Side-chain changes in a minibinder against the bacillithiol system protein YtxJ

A surface that mixes nonpolar side chains with carboxylates poses a double problem, because a binder must displace water from the former without leaving the latter buried and unpaired. The site examined here, on the bacillithiol system redox-active protein YtxJ from the Bacteroidota/Chlorobiota group, was such a surface, and the binder was a helical protein of 94 residues.

Target sequence: MSNDRFRSLSSQADWADARSRSEEQPVLLYKHSSACPVSGNADTEMQQLAEEEDLPIYKLVVQESRALSDEIADTLGVRHETPQAIVLDQQESVFDASHFDVTAETIRAVLPSATMSAE

Starting binder sequence: SEERLRRYKEAFERAEELAEKAKRGELTPEERREAKHLRGLGAAIAYVRAAESAELLERAIRILEIFKKHVKVSKRFLNRIIAALREKLREVRQ

This is the structural model for those sequences.
Amino acid sequence: MSNDRFRSLSSQADWADARSRSEEQPVLLYKHSSACPVSGNADTEMQQLAEEEDLPIYKLVVQESRALSDEIADTLGVRHETPQAIVLDQQESVFDASHFDVTAETIRAVLPSATMSAE
Amino acid sequence: SEERLRRYKEAFERAEELAEKAKRGELTPEERREAKHLRGLGAAIAYVRAAESAELLERAIRILEIFKKHVKVSKRFLNRIIAALREKLREVRQ
């Protein structure tokens, strides 16, 4: 199984790819901070979500891509938090979750197309 | 967990409060941004589905219909969620 569970979100090209793909299907932008203890749990949750749903997840590590993280927050009008999950649809943020709410359960709850996945 | 479920219940209650304020035109700018971005919605819906209560499902649908009417939100996105909640509501009533 060599499929990436996460797509990289570390460059302008990655950001452009996420926006473009969001015009075909919802995508998830996942902000991770290695300095935040809650991010370890979020990482496990997002890996589970990626395995269970046909949902592209773009992982940004804040320590490595702070300028891009700030740009995304400004562009989408979503205050930066870590961990954070942002559902992007048609290039707009339609939902975000932070901290302890970054779970497979809360994300799946707002992805009606994800409920069509094979069991 | 009980702690996670308590936070989810709080998220649902907050969403209901915002919907009531939106109906009355009383959202502050920050509250309008919170509502626009559906902050806490995933937790709120998780709460409602866990409760398996027709009353809570109906309230959740009403909240989202209010958001569609009074807040600048993705109607397409909310319509999908509402449809899923209505399907669950029919299931619970049987």

All structures were predicted, and each effect reflects a computed assessment of the modelled interface rather than a measurement. Each design was compared with the parent sequence, meaning the best one up to that point. In the starting model, binder helix 1 lay by target Glu105, helix 3 by target Phe95, Ala109 and Val110, and helix 5 by target Asp89, Val94 and Val110.

The change Ile81Tyr, in binder helix 5, decreased predicted affinity. Isoleucine had rested against target Val110, whereas the tyrosine variant could not be placed reliably. A larger ring with a polar tip may have fitted this aliphatic contact poorly, and Ile81 was retained.

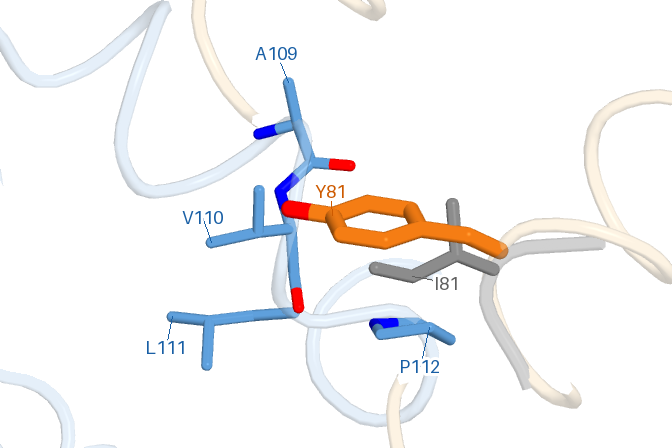
Ile81Tyr is overlaid on the parent pose near target Ala109, Val110, Leu111 and Pro112, with the old side chain gray, the new one orange and target residues blue. Only one of the repeated predictions is pictured each time, with dashes for its possible hydrogen bonds; a bond that most other predictions lack is treated as absent in the text.

Gly42Asn, in helix 3, was predicted to be deleterious and was discarded. Glycine had only grazed target Phe95, Thr106, Ala109 and Val110, and with asparagine the binding mode became uncertain. There was probably little room for a polar amide against this mostly nonpolar patch.

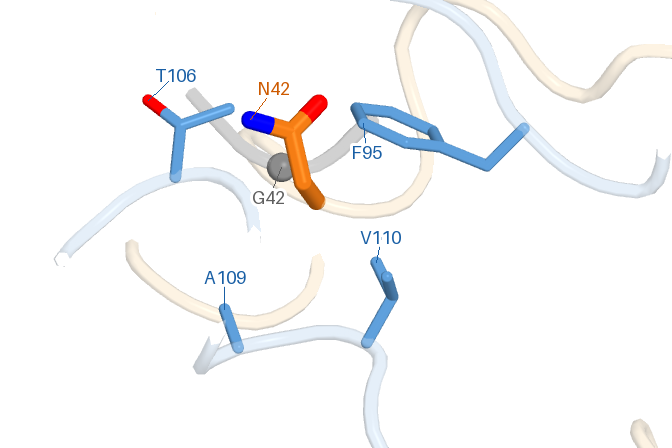
Gly42Asn is shown with target Phe95, Thr106, Ala109 and Val110.

With Tyr8Arg, in helix 1, computed binding went down. Tyrosine had hydrogen-bonded to target Glu105 and lain against both that residue and Thr106, but the variant gave no dependable complex. Although arginine can pair with glutamate, its flexible chain apparently could not stand in for the phenol ring. Tyr8 was kept.

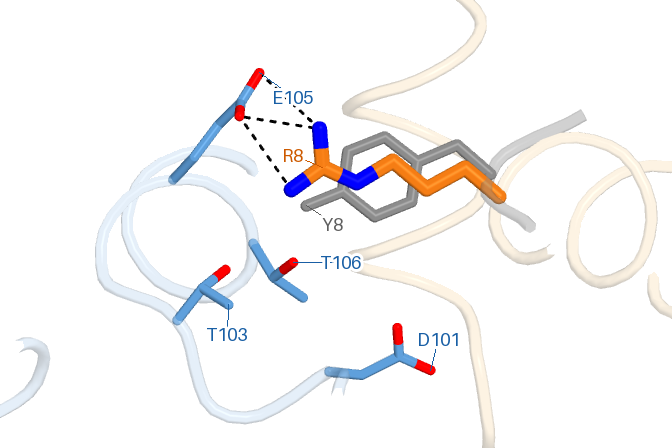
Tyr8Arg is shown with target Asp101, Thr103, Glu105 and Thr106.

Ala46Arg, in helix 3, sharply decreased predicted affinity and was rejected. The alanine methyl had sat against target Glu105, and the arginine variant had no well-defined position on the target. Crowding at this close approach may have outweighed any attraction between the opposite charges.

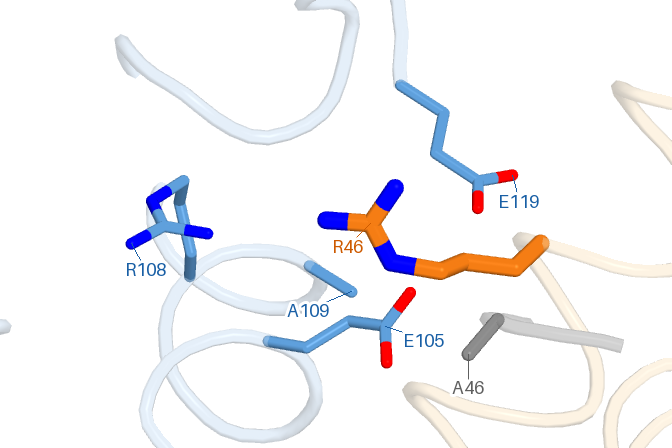
Ala46Arg is shown with target Glu105, Arg108, Ala109 and Glu119.

Arg49Tyr, further along helix 3, increased predicted affinity and became part of the parent sequence. Neither arginine nor tyrosine made a persistent contact with the target, so the contacts did not explain the gain.

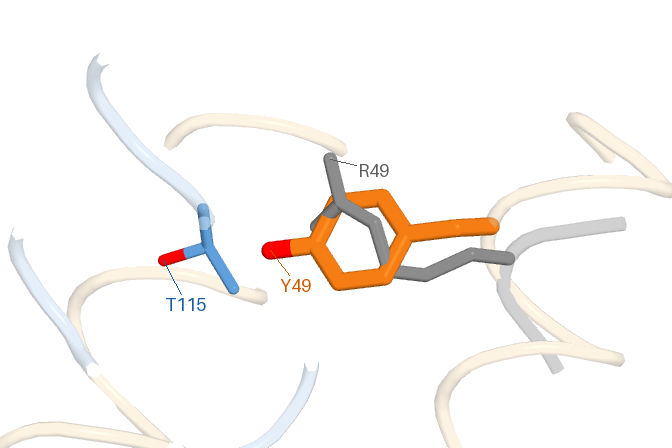
Arg49Tyr is shown with target Thr115.

Phe77Val, in helix 5, was predicted to be strongly deleterious. The phenyl ring had spanned target Val94, Phe95 and Val110, and without it the binder could not be positioned with confidence. Valine is also hydrophobic but was probably too short to cover all of this cluster. Phe77 stayed.

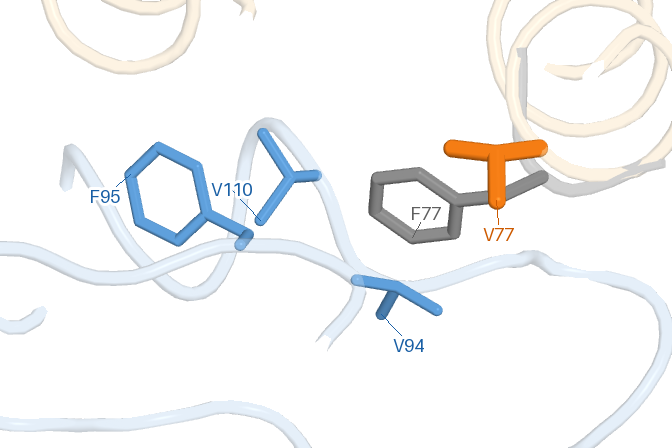
Phe77Val is shown with target Val94, Phe95 and Val110.

After Arg39Met, in the loop preceding helix 3, computed binding went down steeply. Binder Arg39 had been near the like-charged target Arg79 in the starting model, but in the current parent it formed salt bridges with target Glu81 and Asp96. The methionine variant gave no reliable arrangement, plausibly because a neutral thioether cannot replace those ion pairs, and it was dropped.

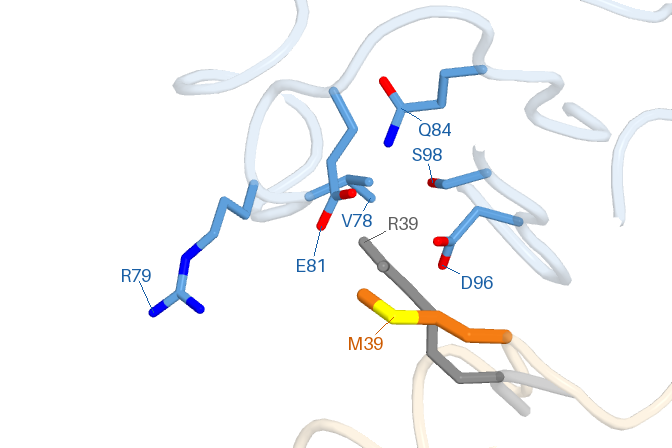
Arg39Met is overlaid on the parent pose near target Arg79, Glu81, Gln84 and Asp96.

Tyr8Arg was tried again, now alongside Tyr49, and predicted affinity decreased greatly. In this parent, binder Tyr8 leaned on target Glu105 and Thr106 without a steady hydrogen bond, and arginine again left the complex poorly defined. This suggested that the ring's packing mattered apart from its hydroxyl. The parent sequence was unchanged.

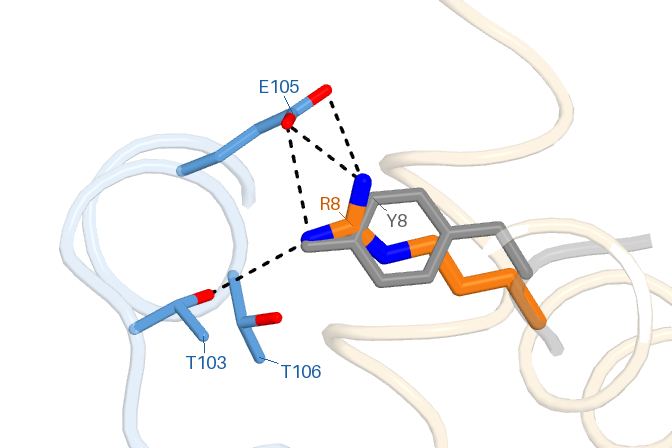
Tyr8Arg is shown with target Thr103, Glu105 and Thr106.

Leu18Ile in helix 1 and Ala43Gln in helix 3 were together predicted to be beneficial, and both were carried forward. Position 18 had no stable target contact before or after. Ala43 had only brushed target Asp101 and Thr106, whereas glutamine packed against both and hydrogen-bonded to Asp101. Elsewhere, binder Ala84 replaced Arg80 against target Pro112, binder Arg7 lost a salt bridge to target Asp101, and binder His37 lost its hydrogen bond to the target Gly77 backbone. An amide long enough to reach the carboxylate was the likelier source of the gain, although neither change was tested alone.

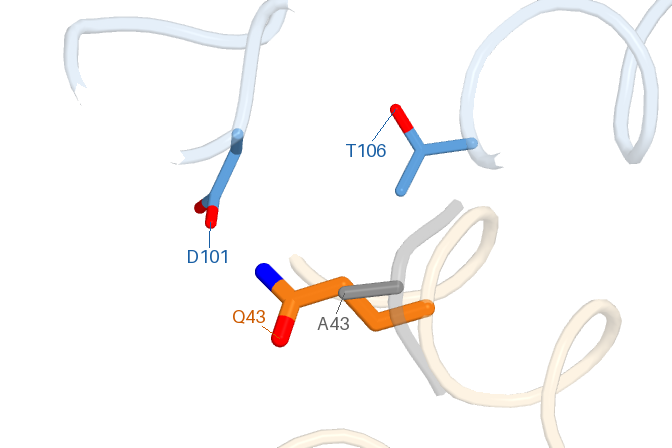
Ala43Gln is shown with target Asp101 and Thr106.

With Lys36Glu, in helix 2, computed binding went up, and this design became the parent sequence. Neither side chain engaged the target consistently, although binder Leu41 gained packing against target Val110. The charge reversal may have acted indirectly, but the contacts did not show how.

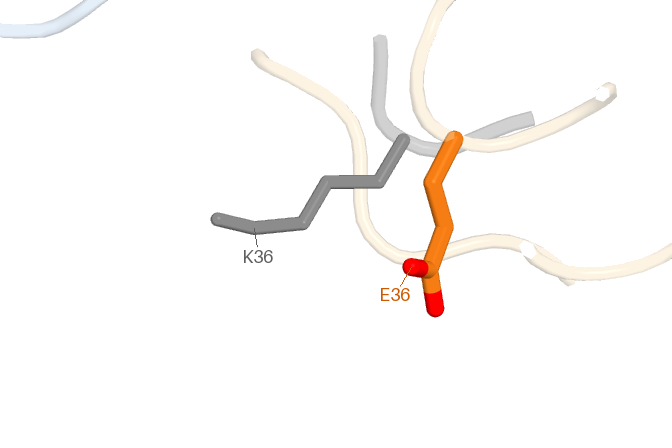
Lys36Glu is shown with no target residue close enough to be drawn.

Ser74Phe, in the loop before helix 5, combined with Arg80Ser within that helix, caused a large decrease in predicted affinity. Phe74 kept the serine's contact with target Val94 and added Glu92. Arg80 had formed a salt bridge with target Asp89 and touched Ser117, whereas Ser80 merely skimmed target Pro112. The binder also shifted, separating its Tyr8 from target Glu105 and breaking a hydrogen bond between its His37 and target Asp96. The lost ion pair, the added bulk or both could have been responsible, and neither change was kept.

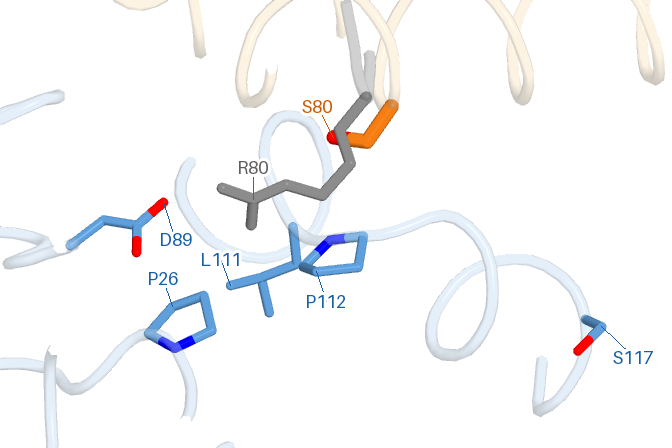
Arg80Ser is shown with target Pro26, Asp89, Pro112 and Ser117.

The pair Arg80Asn and Ile81Ala was predicted to be highly deleterious and was set aside. These changes shortened the side chains that had met target Asp89 and Val110, respectively, and no trustworthy complex was obtained. A charge and a nonpolar contact were removed at once, so their costs could not be separated.

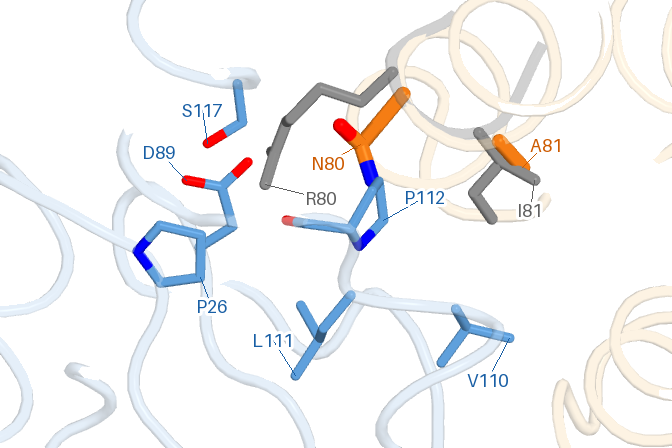
Arg80Asn and Ile81Ala are overlaid on the parent pose near target Asp89, Val110, Pro112 and Ser117.

Arg80His alone sent computed binding down sharply. Histidine settled against target Pro112 instead of pairing with Asp89 and touching Ser117, while binder Ala84 lost its own contact with that proline. Being shorter and mostly uncharged, histidine was probably a poor partner for the carboxylate. Arg80 was retained.

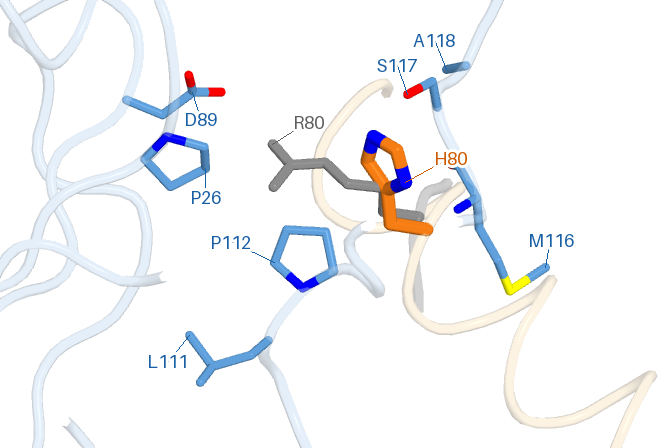
Arg80His is shown with target Asp89, Pro112, Met116 and Ser117.

Tyr8Val greatly decreased predicted affinity and was not adopted. In this parent, tyrosine hydrogen-bonded to target Glu105 and lay over Glu105 and Thr106, whereas valine made no lasting contact. Binder His37 and Leu41 also lost their respective contacts with target Asp96 and Val110. Taken with the arginine results, this implied that neither positive charge nor a small hydrophobe could replace the phenol.

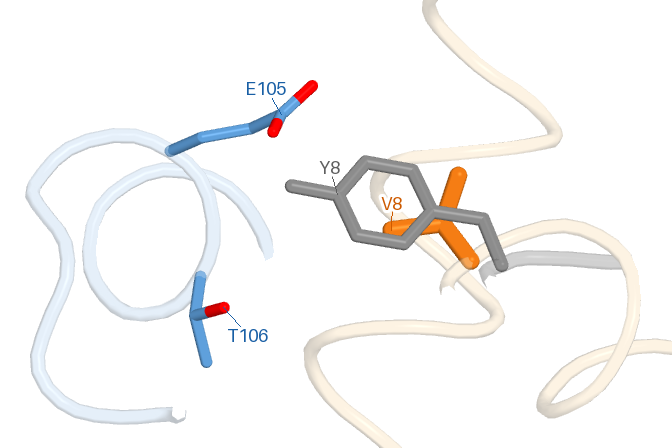
Tyr8Val is shown with target Glu105 and Thr106.

When Ala46Gly and Arg80Ala were combined, computed binding went down by a wide margin. Glycine gave up the methyl contact with target Glu105 and only lightly met Ala109. Ala80 lay against target Pro112 and Met116 but could not pair with Asp89, and binder Arg76 and Ala84 lost packing against target Gln90 and Pro112, respectively. Losing the arginine might have sufficed to explain the result, leaving the effect of glycine unresolved. Both changes were discarded.

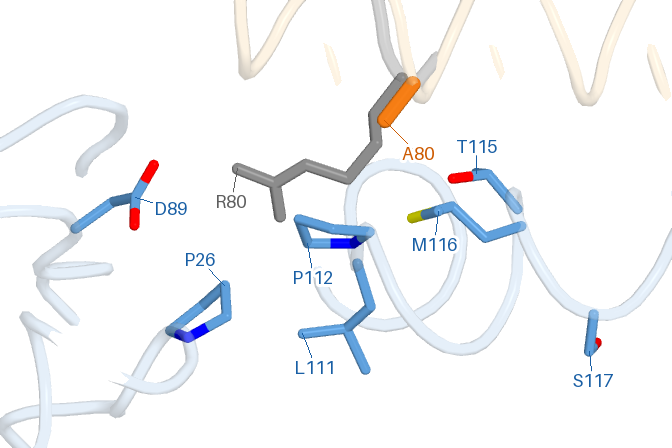
Arg80Ala is shown with target Asp89, Pro112, Met116 and Ser117.

Arg4Tyr, near the start of helix 1, was predicted to be strongly deleterious. Arginine had formed a salt bridge with target Glu105, while tyrosine found no consistent partner. That glutamate thus appeared to favor a cation at binder position 4 and a ring at position 8, with the roles not interchangeable. Arg4 remained.

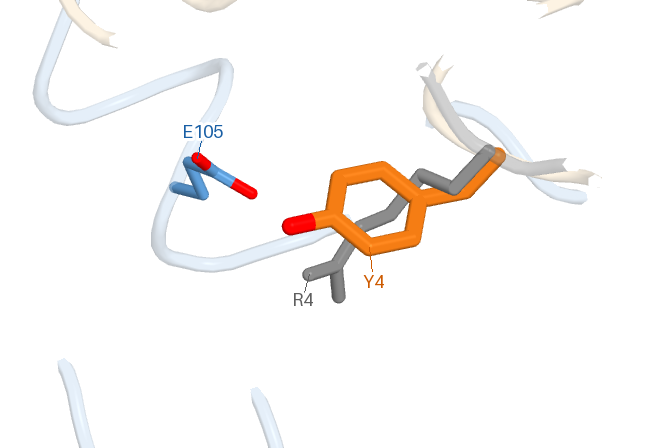
Arg4Tyr is shown with target Glu105.

Arg80Leu decreased predicted affinity and was not kept. Leucine held no regular target contact in place of the arginine's interactions with target Asp89 and Ser117. This again pointed to the value of the salt bridge, although the contacts did not explain why the penalty was milder than with histidine.

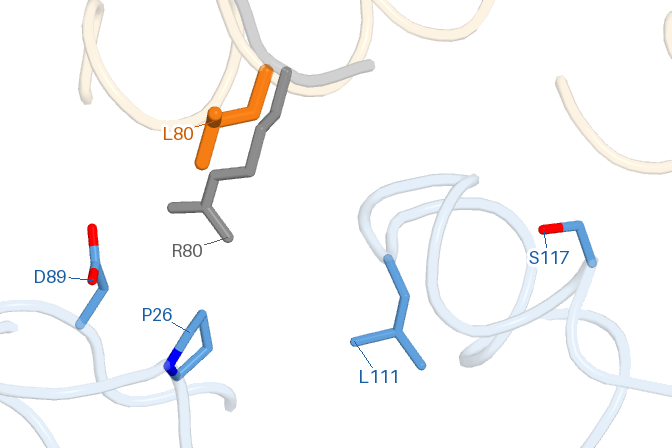
Arg80Leu is shown with target Pro26, Asp89, Leu111 and Ser117.

With Phe77Glu, computed binding went down steeply, and the parent sequence stood. A carboxylate replaced the ring that had covered target Val94, Phe95 and Val110, and the binder's placement became unreliable. Like valine, glutamate lacked the broad nonpolar face of phenylalanine, and burying its charge would presumably have been costly as well.

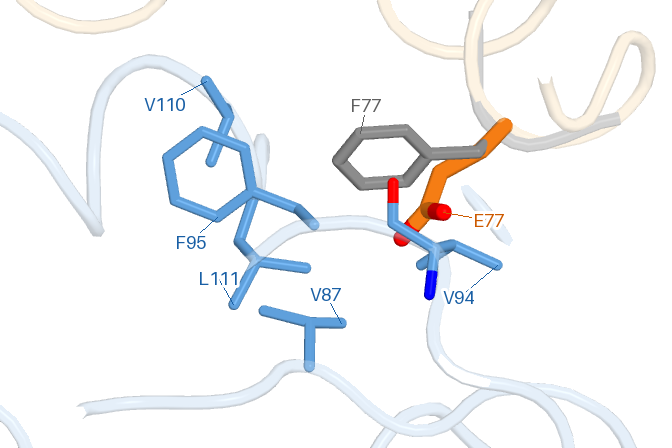
Phe77Glu is overlaid on the parent pose near target Val87, Val94, Phe95, Val110 and Leu111.

The best design overall carried Leu18Ile, Lys36Glu, Ala43Gln and Arg49Tyr. Its predicted affinity was far higher than that of the starting binder, and its interface was modelled with confidence.

Final binder sequence: SEERLRRYKEAFERAEEIAEKAKRGELTPEERREAEHLRGLGQAIAYVYAAESAELLERAIRILEIFKKHVKVSKRFLNRIIAALREKLREVRQ

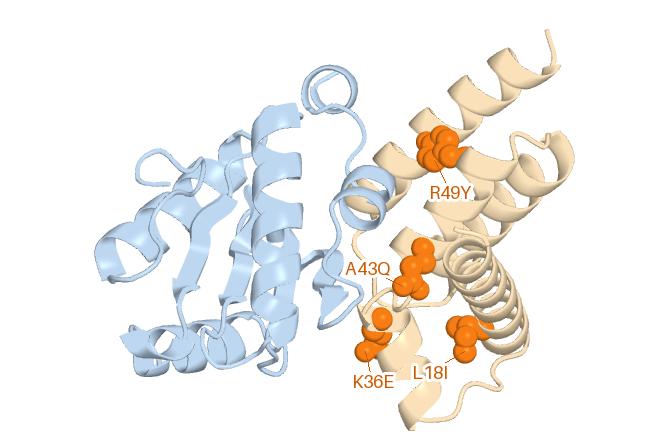
The whole final complex is shown with the target pale blue, the binder pale orange and the side chains that differ from the start as orange spheres.

Over the target's nonpolar patch, the predictions favored a large hydrophobic ring at binder position 77, where phenylalanine covered target Val94, Phe95 and Val110. Isoleucine was preferred to tyrosine at position 81, and binder Leu38, Leu41, Ile45 and Ala84, which were never varied, extended the nonpolar contact. Where helix 3 approached the target closely, the small residues Gly42 and Ala46 were favored.

Around that patch, the predictions favored a well-placed partner for each carboxylate: binder Arg4 and Tyr8 for target Glu105, and binder Arg80, accompanied by the untested Arg76, for target Asp89. In the final model, binder Gln43 and Arg7 met target Asp101 and binder His37 met target Asp96, although none of these contributions was isolated. Binder Arg39 was preferred to methionine, even though its salt bridges did not persist in the final model, and Tyr49 and Glu36 helped without steady target contacts. The changes to avoid, according to the predictions, were shrinking or charging Phe77, replacing the Tyr8 ring, removing the positive charge at positions 4, 39 or 80, and adding polar bulk at positions 42, 46 or 81.